The target is an MmcQ/YjbR family DNA-binding protein.

Target sequence: MSYKWIDEYLLAKKGVEKDFKEEWKWHRYMISGKLFGAILNYKDERPMITLKCEPSFGTMLRENYEEIIEGYYMNKVHWNSVFLDGNVPEDVIKQMIDMSYNLIFDSLTKKVQKSILS

Starting antibody Fv, with heavy chain (HC) and light chain (LC) each numbered sequentially: VH: EVQLVESGGGLVKPGGSLRLSCAASGFTFSDRMMHWVRQTPEKRLEWVATIATNPRYIYFPDSVKGRFTISRDNAKNSLYLQMNSLRAEDTAVYYCARLFHEGRKRRYRALDVWGQGTTVTVSS VL: DIVMTQTPLSLSVTPGQPASISCKSSQRPKYPLFKGNVNWYLQKPGQSPQLLIYYKSKRFSGVPDRFSGSGSGTDFTLKISRVEAEDVGVYYCMQIEAVQLTFGGGTKVEIK

Modelled complex:
Amino acid sequence: MSYKWIDEYLLAKKGVEKDFKEEWKWHRYMISGKLFGAILNYKDERPMITLKCEPSFGTMLRENYEEIIEGYYMNKVHWNSVFLDGNVPEDVIKQMIDMSYNLIFDSLTKKVQKSILS
Amino acid sequence: EVQLVESGGGLVKPGGSLRLSCAASGFTFSDRMMHWVRQTPEKRLEWVATIATNPRYIYFPDSVKGRFTISRDNAKNSLYLQMNSLRAEDTAVYYCARLFHEGRKRRYRALDVWGQGTTVTVSS
Amino acid sequence: DIVMTQTPLSLSVTPGQPASISCKSSQRPKYPLFKGNVNWYLQKPGQSPQLLIYYKSKRFSGVPDRFSGSGSGTDFTLKISRVEAEDVGVYYCMQIEAVQLTFGGGTKVEIK
Repeated sequence: MSYKWIDEYLLAKKGVEKDFKEEWKWHRYMISGKLFGAILNYKDERPMITLKCEPSFGTMLRENYEEIIEGYYMNKVHWNSVFLDGNVPEDVIKQMIDMSYNLIFDSLTKKVQKSILS
Repeated sequence: EVQLVESGGGLVKPGGSLRLSCAASGFTFSDRMMHWVRQTPEKRLEWVATIATNPRYIYFPDSVKGRFTISRDNAKNSLYLQMNSLRAEDTAVYYCARLFHEGRKRRYRALDVWGQGTTVTVSS
Repeated sequence: DIVMTQTPLSLSVTPGQPASISCKSSQRPKYPLFKGNVNWYLQKPGQSPQLLIYYKSKRFSGVPDRFSGSGSGTDFTLKISRVEAEDVGVYYCMQIEAVQLTFGGGTKVEIK
């Protein structure tokens, strides 16, 4: 995988818990039981990360980067997958991770948000 | 020669409908994100609609959302704007425009080709 | 919503003299990936807009080198080093962020 820093970057965010879903071979990154990132292999071959985006941002990314496709196994309007064997710049992937985290974090109740930040 | 040619403009009463067409030639239409932009009588330019290379992804400003629909027929190299519930403030020259991008990272984005425009007048 | 404010609204310029047009965005880009996607267009009398400058400072193909663009943050400038008769028209700045296009109000350039 071209991006060795991704696991650490995901886990450094507050309240993140990682698990592995054996049935699908997914490494899932969760906040209070809600998924914000998943690392998996496309057709058992190519590593990818699947992340939530605002729809217009996701559209722009897919128009700009061939390595970014509609979310595999996910709602295609909000989720996008990035092939991790390509050349998408690190700052783009970091921005996608940050957006996904913030979208899921902002969907939590304010009580849960305060618990995570404390 | 790269060309965009709009058609379908005309005079219509408030509440009416019009369908604009844009015929594209000289480039691979299906590979390009397309836009509608209008110019008001005051010469202000306003974004109206965007359609991605995948036609399911369409976007509008709040001023026209719910009233206008954008579509494309890649086999016919054609872009469409369906305008419903027209209002006086929709009076404008309507342009179709092609998005270009440059560079390996595809971050440089602009409207490099514009049609001649088609005039829509909404008046009692 | 982002607003692009152009100044001045109009310029009367003696042929051969410089001109300068300012464009200010009401806020920085929401997504740093899109910073610098500010473009300049010229609409000559009776014509459609045509692209002059993209990505704040890059001249589009065929645009004379008397046109230059610059800027950072929220402030952008188009300069014409020596205005010619063919440069008359209305100049528009535009910012593209994701799929949203926001145009400035325009600056009319005339020859004295």

All structures and binding changes are computed by a model that evaluates predicted interfaces; none is measured.

## Candidate 1

Introducing lysine in place of HC Arg56 and histidine in place of LC Pro32 should leave predicted binding about the same. Lysine preserves the positive charge and the salt bridge to target Glu70, while histidine rests against target Gln95 as proline does. The starting design is retained.

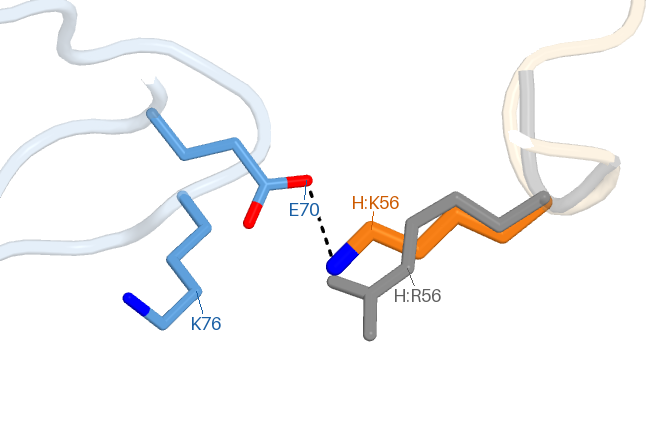
Lysine (orange) in place of HC Arg56 (gray), with target Glu70 and Lys76 in blue. Throughout, dashed lines are the polar contacts of just the one model drawn; the discussion ignores those that don't recur across predictions.

## Candidate 2

In terms of predicted binding, lysine in place of HC Leu99 with valine in place of LC Pro32 improves on the starting design. Leucine makes no lasting target contact, whereas the longer, charged lysine lies against target Glu63 and hydrogen-bonds to Asn64. Valine keeps the packing against target Gln95 and adds a backbone hydrogen bond to it, plausibly because it has the amide hydrogen that proline lacks. HC Arg106 also gains hydrogen bonds to the target backbone. The contributions cannot be separated, and both edits are carried forward.

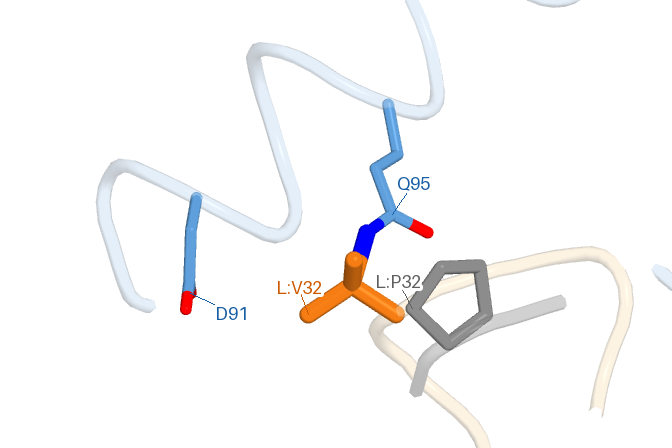
Valine in place of LC Pro32, with target Asp91 and Gln95.

## Candidate 3

With serine in place of HC Arg106 and histidine in place of LC Val99, the binder is predicted to bind far more weakly than the best design so far. Beforehand, the arginine hydrogen-bonds to the backbone of target Arg62 and Tyr65, and the valine sits against target Ser56 and Met60. The edited binder cannot be placed reliably on the target, so its contacts and the cause of the loss are unknown. Neither edit is kept.

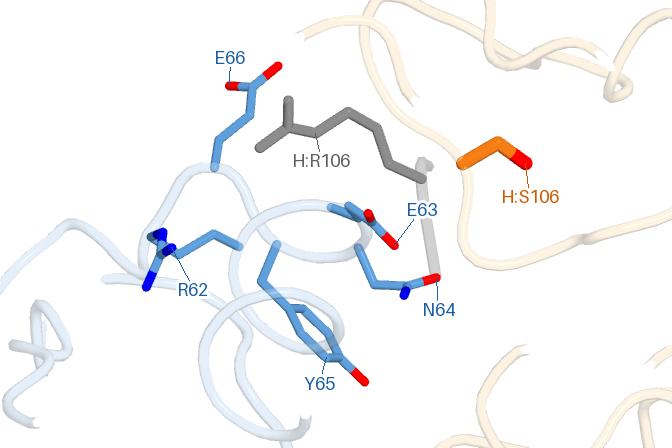
Serine in place of HC Arg106, with target residues Arg62 through Glu66.

## Candidate 4

The binder with asparagine in place of HC Arg109 is a far stronger predicted hit than the best design so far. Arginine lies against target Met60 and Asn64, whereas asparagine hydrogen-bonds to Asn64. CDR-L1 also engages further: the LC Lys30 backbone bonds to target Gln95, LC Val32 meets target Val92, and LC Leu33 meets target Met60. A compact amide may suit this spot and let the neighboring loop settle closer. The edit is carried forward.

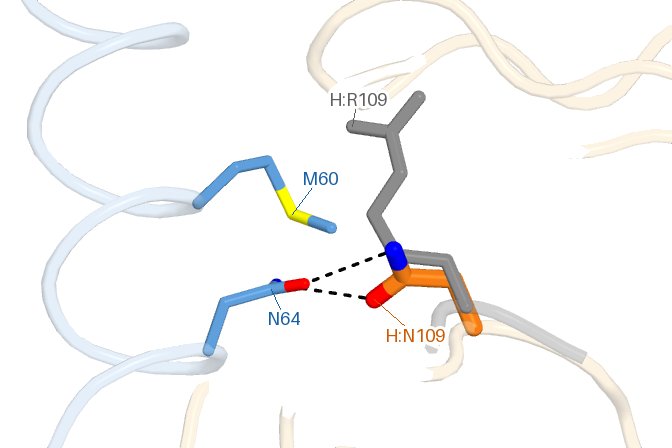
Asparagine in place of HC Arg109, with target Met60 and Asn64.

## Candidate 5

By the model's reckoning, the variant with glutamate in place of HC Tyr57 and tyrosine in place of LC Val32 binds about as well as the best design so far. HC Tyr57 packs against target Arg62 and Glu70 and hydrogen-bonds to the latter. Glutamate instead bonds to target Thr59 and forms a salt bridge with Arg62, but brings its negative charge near Glu70. LC Tyr32 keeps the backbone bond to target Gln95 while its packing shifts toward Pro89. Gains and losses may cancel, and neither edit is kept.

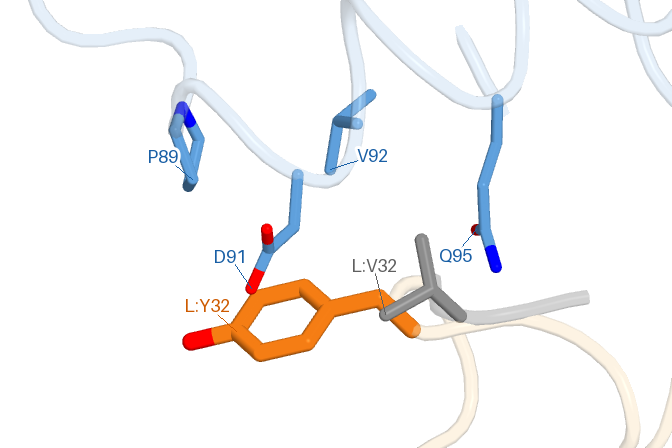
Tyrosine in place of LC Val32, with target Pro89, Asp91, Val92 and Gln95.

## Candidate 6

Introducing glutamine in place of HC Tyr57 and leucine in place of HC Asn109 is expected to weaken binding. Glutamine trades the ring's contacts with target Arg62 and Glu70 for packing and a hydrogen bond at Thr59. Leucine's nonpolar side chain cannot reproduce the bond to target Asn64, and only grazes that residue and Met60. Either loss could be responsible, and both edits are dropped.

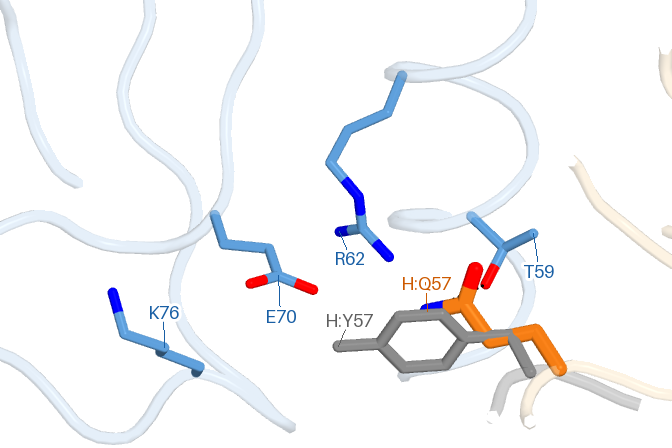
Glutamine in place of HC Tyr57, with target Thr59, Arg62, Glu70 and Lys76.

## Candidate 7

In terms of predicted binding, histidine in place of HC Met33 with tyrosine in place of HC Ala52 is a large step backward. Histidine hydrogen-bonds to target Glu63 but gives up methionine's contact with target Met60. Tyrosine presses against target Thr59 and Glu63, which alanine only brushes. Meanwhile, HC Thr53 loses its packing and backbone bond to target Glu63, and HC Asn54 loses its bond to target Glu70, suggesting that added bulk displaces CDR-H2. Neither edit is kept.

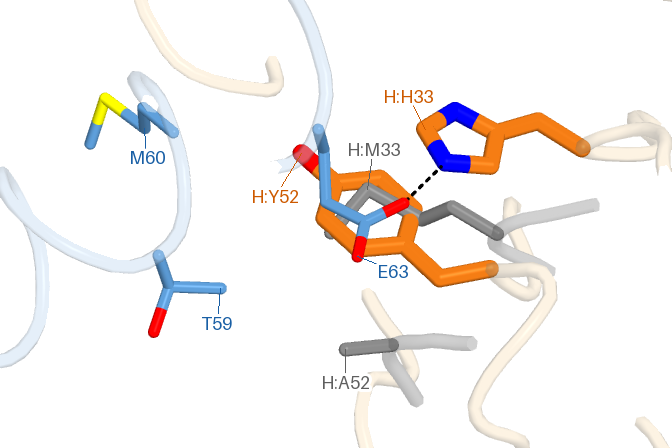
Histidine in place of HC Met33 and tyrosine in place of HC Ala52, with target Thr59, Met60 and Glu63.

## Candidate 8

With aspartate in place of HC Tyr57 and phenylalanine in place of HC Asn109, modelled binding is far weaker than for the best design so far. Aspartate forms a salt bridge with target Arg62, but puts a like charge beside Glu70, which tyrosine hydrogen-bonds. Phenylalanine covers target Met60 and Asn64 without asparagine's hydrogen bond, and HC Lys99 no longer packs against target Glu63. Repulsion and lost polar contacts may both contribute. The edits are discarded.

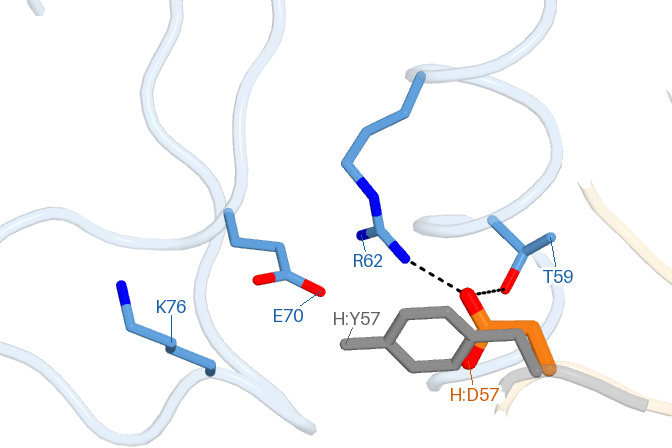
Aspartate in place of HC Tyr57, with target Thr59, Arg62, Glu70 and Lys76.

## Candidate 9

The binder with lysine in place of HC Arg106 is predicted to be comparable to the best design so far. Lysine still lies against target Asn64, but lacks arginine's contact with target Glu66 and its bonds to the backbone of Arg62 and Tyr65. Those bonds appear dispensable, perhaps because a long, positive side chain suffices near this acidic stretch. Arginine is retained.

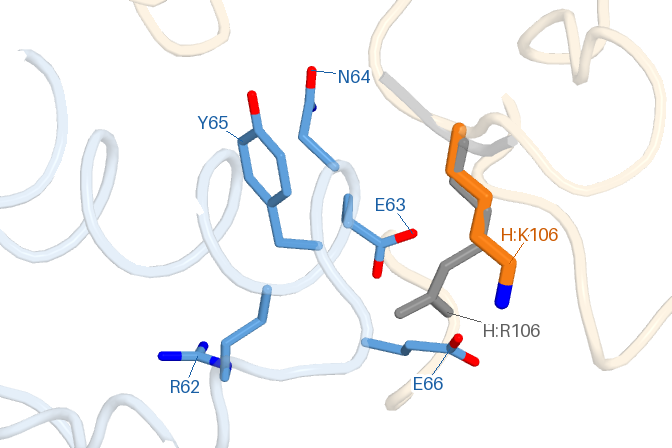
Lysine in place of HC Arg106, with target residues Arg62 through Glu66.

## Candidate 10

By the model's reckoning, the variant with threonine in place of both HC Arg106 and HC Asn109 is a weaker binder than the best design so far. Short, neutral HC Thr106 loses arginine's hydrogen bonds and only skims target Glu63 and Asn64. HC Thr109 touches target Met60 instead of bonding to Asn64. New hydrogen bonds from HC Lys99 and HC Lys105 apparently do not compensate, and neither edit is kept.

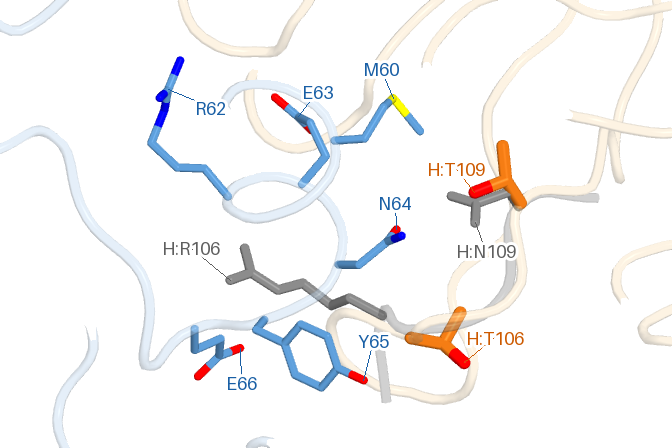
Threonine in place of HC Arg106 and HC Asn109, with target Met60 and Arg62 through Glu66.

## Candidate 11

Introducing valine in place of HC Thr53 and aspartate in place of HC Arg106 is predicted to weaken binding. Valine preserves the packing and backbone bond to target Glu63, but has no hydroxyl for the side-chain bond. Aspartate bonds to target Asn64 through its backbone, replacing arginine's broader contacts, and its charge probably suits the nearby target Glu63 and Glu66 poorly. The effects cannot be separated, and both edits are dropped.

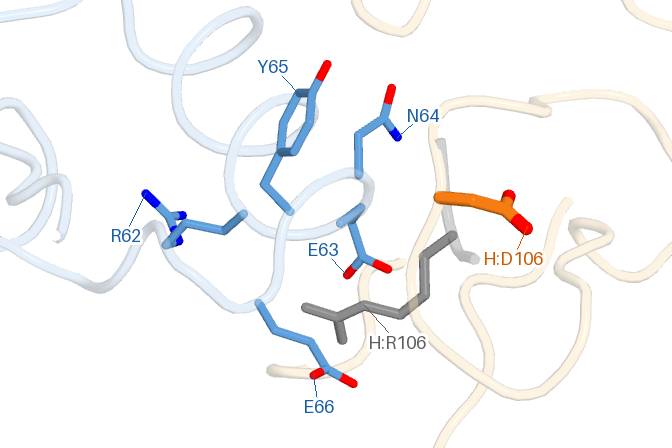
Aspartate in place of HC Arg106, with target residues Arg62 through Glu66.

## Candidate 12

In terms of computed binding, serine in place of HC Tyr108 with aspartate in place of LC Leu33 is a step backward. Serine removes a marginal contact with target Asn64. Leucine nestles among target Phe57, Met60, Leu61, Asn64 and Tyr65; aspartate hydrogen-bonds to Asn64 and Tyr65 but abandons the nonpolar residues. HC Arg106 and HC Asn109 also lose hydrogen bonds. Placing a charge in a largely hydrophobic patch is a plausible cause, though it is not tested alone. Neither edit is kept.

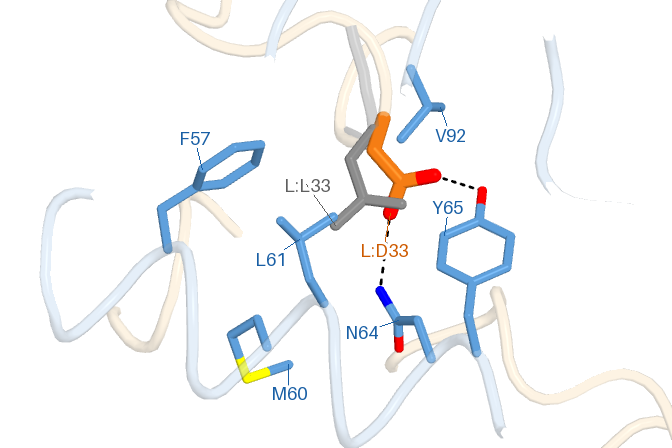
Aspartate in place of LC Leu33, with target Phe57, Met60, Leu61, Asn64, Tyr65 and Val92.

## Candidate 13

With tyrosine in place of HC Arg56 and phenylalanine in place of LC Val99, the binder is expected to bind more weakly. Arginine only just reaches target Glu70, and tyrosine makes no persistent contact. Phenylalanine keeps valine's packing against target Ser56 and Met60 and extends it to Thr59. The contacts do not readily explain the decline, although losing a positive charge near target Glu70 may matter. Both edits are dropped.

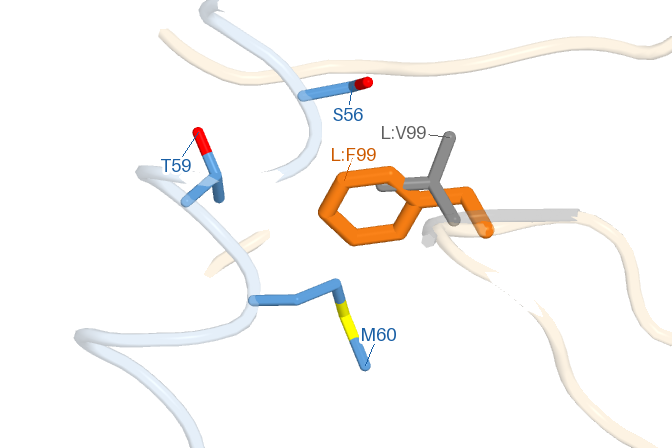
Phenylalanine in place of LC Val99, with target Ser56, Thr59 and Met60.

## Candidate 14

The binder with aspartate in place of HC Thr53 and asparagine in place of LC Tyr31 is a weaker predicted hit than the best design so far. Threonine's hydrogen bonds and packing with target Glu63 give way to a close approach of negative charges. Asparagine still touches target Phe57 and bonds to Gln95, but loses the ring's packing against Gln95 and Met99. Either change could outweigh the new polar contacts from HC Lys99 and HC His101 to target Glu63. Neither edit is kept.

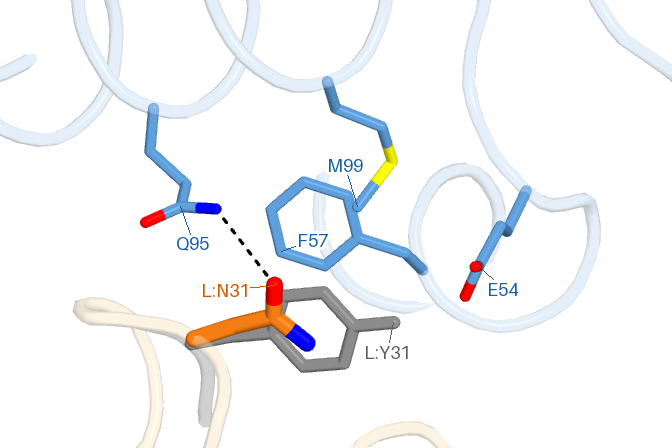
Asparagine in place of LC Tyr31, with target Glu54, Phe57, Gln95 and Met99.

## Candidate 15

By the model's reckoning, the variant with isoleucine in place of LC Lys56 binds about as well as the best design so far. Neither side chain at this CDR-L2 position makes lasting contact with the target, which probably explains why the change in chemistry is tolerated. Lysine is retained.

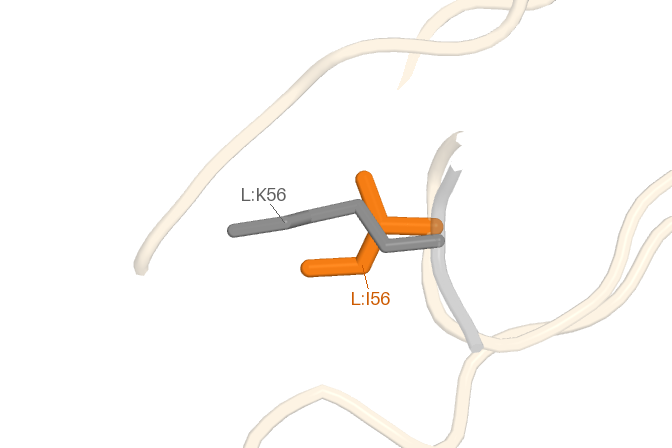
Isoleucine in place of LC Lys56, with no target residue near enough to show.

## Candidate 16

Introducing glutamate in place of LC Phe34 should make little difference to predicted binding. Phenylalanine lies against target Phe57 and Met60, whereas glutamate finds no stable partner. Elsewhere, HC Tyr59 gains a bond to the backbone of target Pro55, LC Ala98 meets target Ser56, and HC Asn109 exchanges its bond to target Asn64 for packing against Met60. These adjustments may offset the missing ring. Phenylalanine is retained.

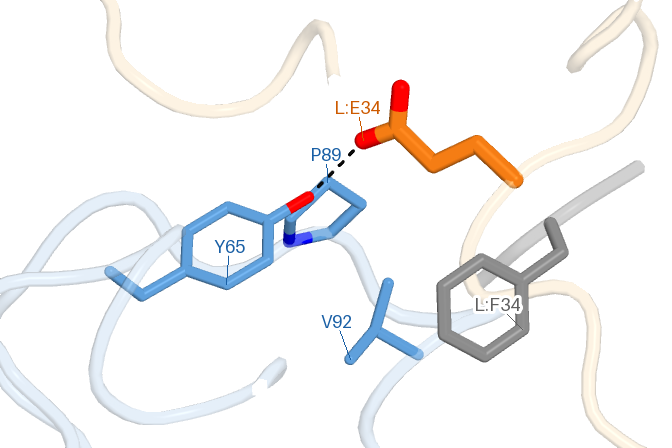
Glutamate in place of LC Phe34, with the previous binder overlaid on the new pose and target Tyr65, Pro89 and Val92 shown.

## Candidate 17

In terms of predicted binding, lysine in place of HC Arg56 with phenylalanine in place of LC Ala98 improves on the best design so far. Lysine forms a salt bridge with target Glu70, which arginine now scarcely reaches. Alanine only brushes target Ser56 and Met60, whereas the larger ring packs against target Ser56 and Phe57. The same lysine edit brings no gain in candidate 1, but its partner edit and background differ there, so neither edit can take sole credit. Both are carried forward.

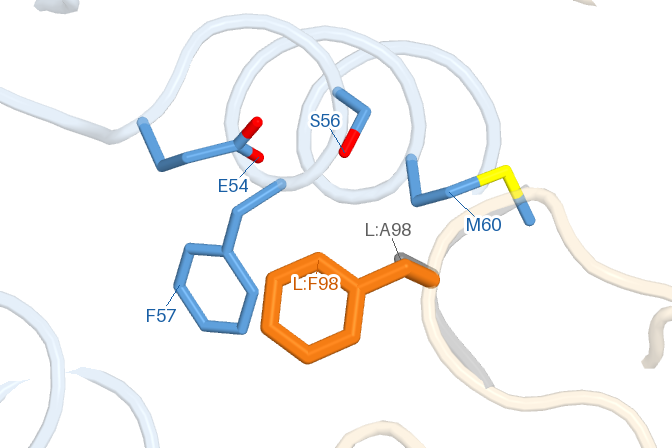
Phenylalanine in place of LC Ala98, with target Glu54, Ser56, Phe57 and Met60.

## Final design

Candidate 17 is the best design overall and is predicted to bind far more strongly than the start. It differs from the start by HC Lys56, HC Lys99, HC Asn109, LC Val32 and LC Phe98.

Final sequence: VH: EVQLVESGGGLVKPGGSLRLSCAASGFTFSDRMMHWVRQTPEKRLEWVATIATNPKYIYFPDSVKGRFTISRDNAKNSLYLQMNSLRAEDTAVYYCARKFHEGRKRRYNALDVWGQGTTVTVSS VL: DIVMTQTPLSLSVTPGQPASISCKSSQRPKYVLFKGNVNWYLQKPGQSPQLLIYYKSKRFSGVPDRFSGSGSGTDFTLKISRVEAEDVGVYYCMQIEFVQLTFGGGTKVEIK

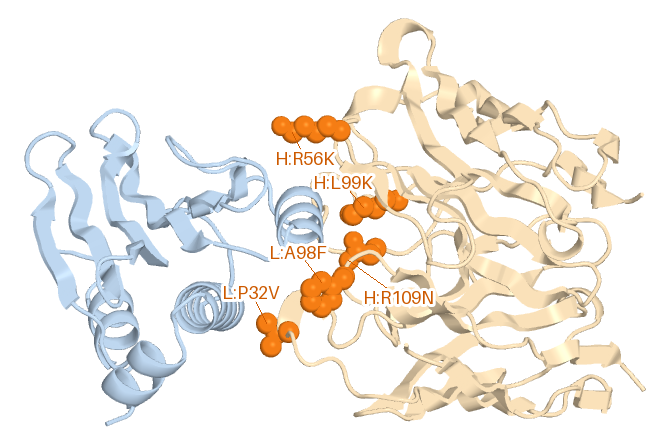
The final complex, with the target in pale blue, the binder in pale orange and side chains that differ from the start as orange spheres.

## What the target wants from a binder

The predictions favor hydrogen-bonding and positive heavy-chain residues around target Glu63, Asn64 and Glu70. The clearest single gain comes from a compact amide, HC Asn109, beside target Asn64. HC Met33, HC Lys99 and the hydroxyl-bearing HC Thr53 engage target Glu63, while HC Lys56 and the aromatic HC Tyr57 engage target Glu70. HC position 106 does best with a long, positive side chain, either arginine or lysine.

On the light chain, the predictions favor nonpolar and aromatic packing around target Phe57 and Met60, supplied by LC Tyr31, Leu33, Phe98 and Val99. LC Val32 adds packing and a backbone hydrogen bond at target Gln95. LC positions 34 and 56 each tolerate the replacement tested.

The predictions disfavor aspartate at HC positions 53, 57 and 106 near target glutamates, a negative charge at LC position 33, added bulk at HC position 52, and short side chains at HC position 106. These cautions are inferred from paired edits, so they are less certain than the preference for asparagine over arginine at HC position 109.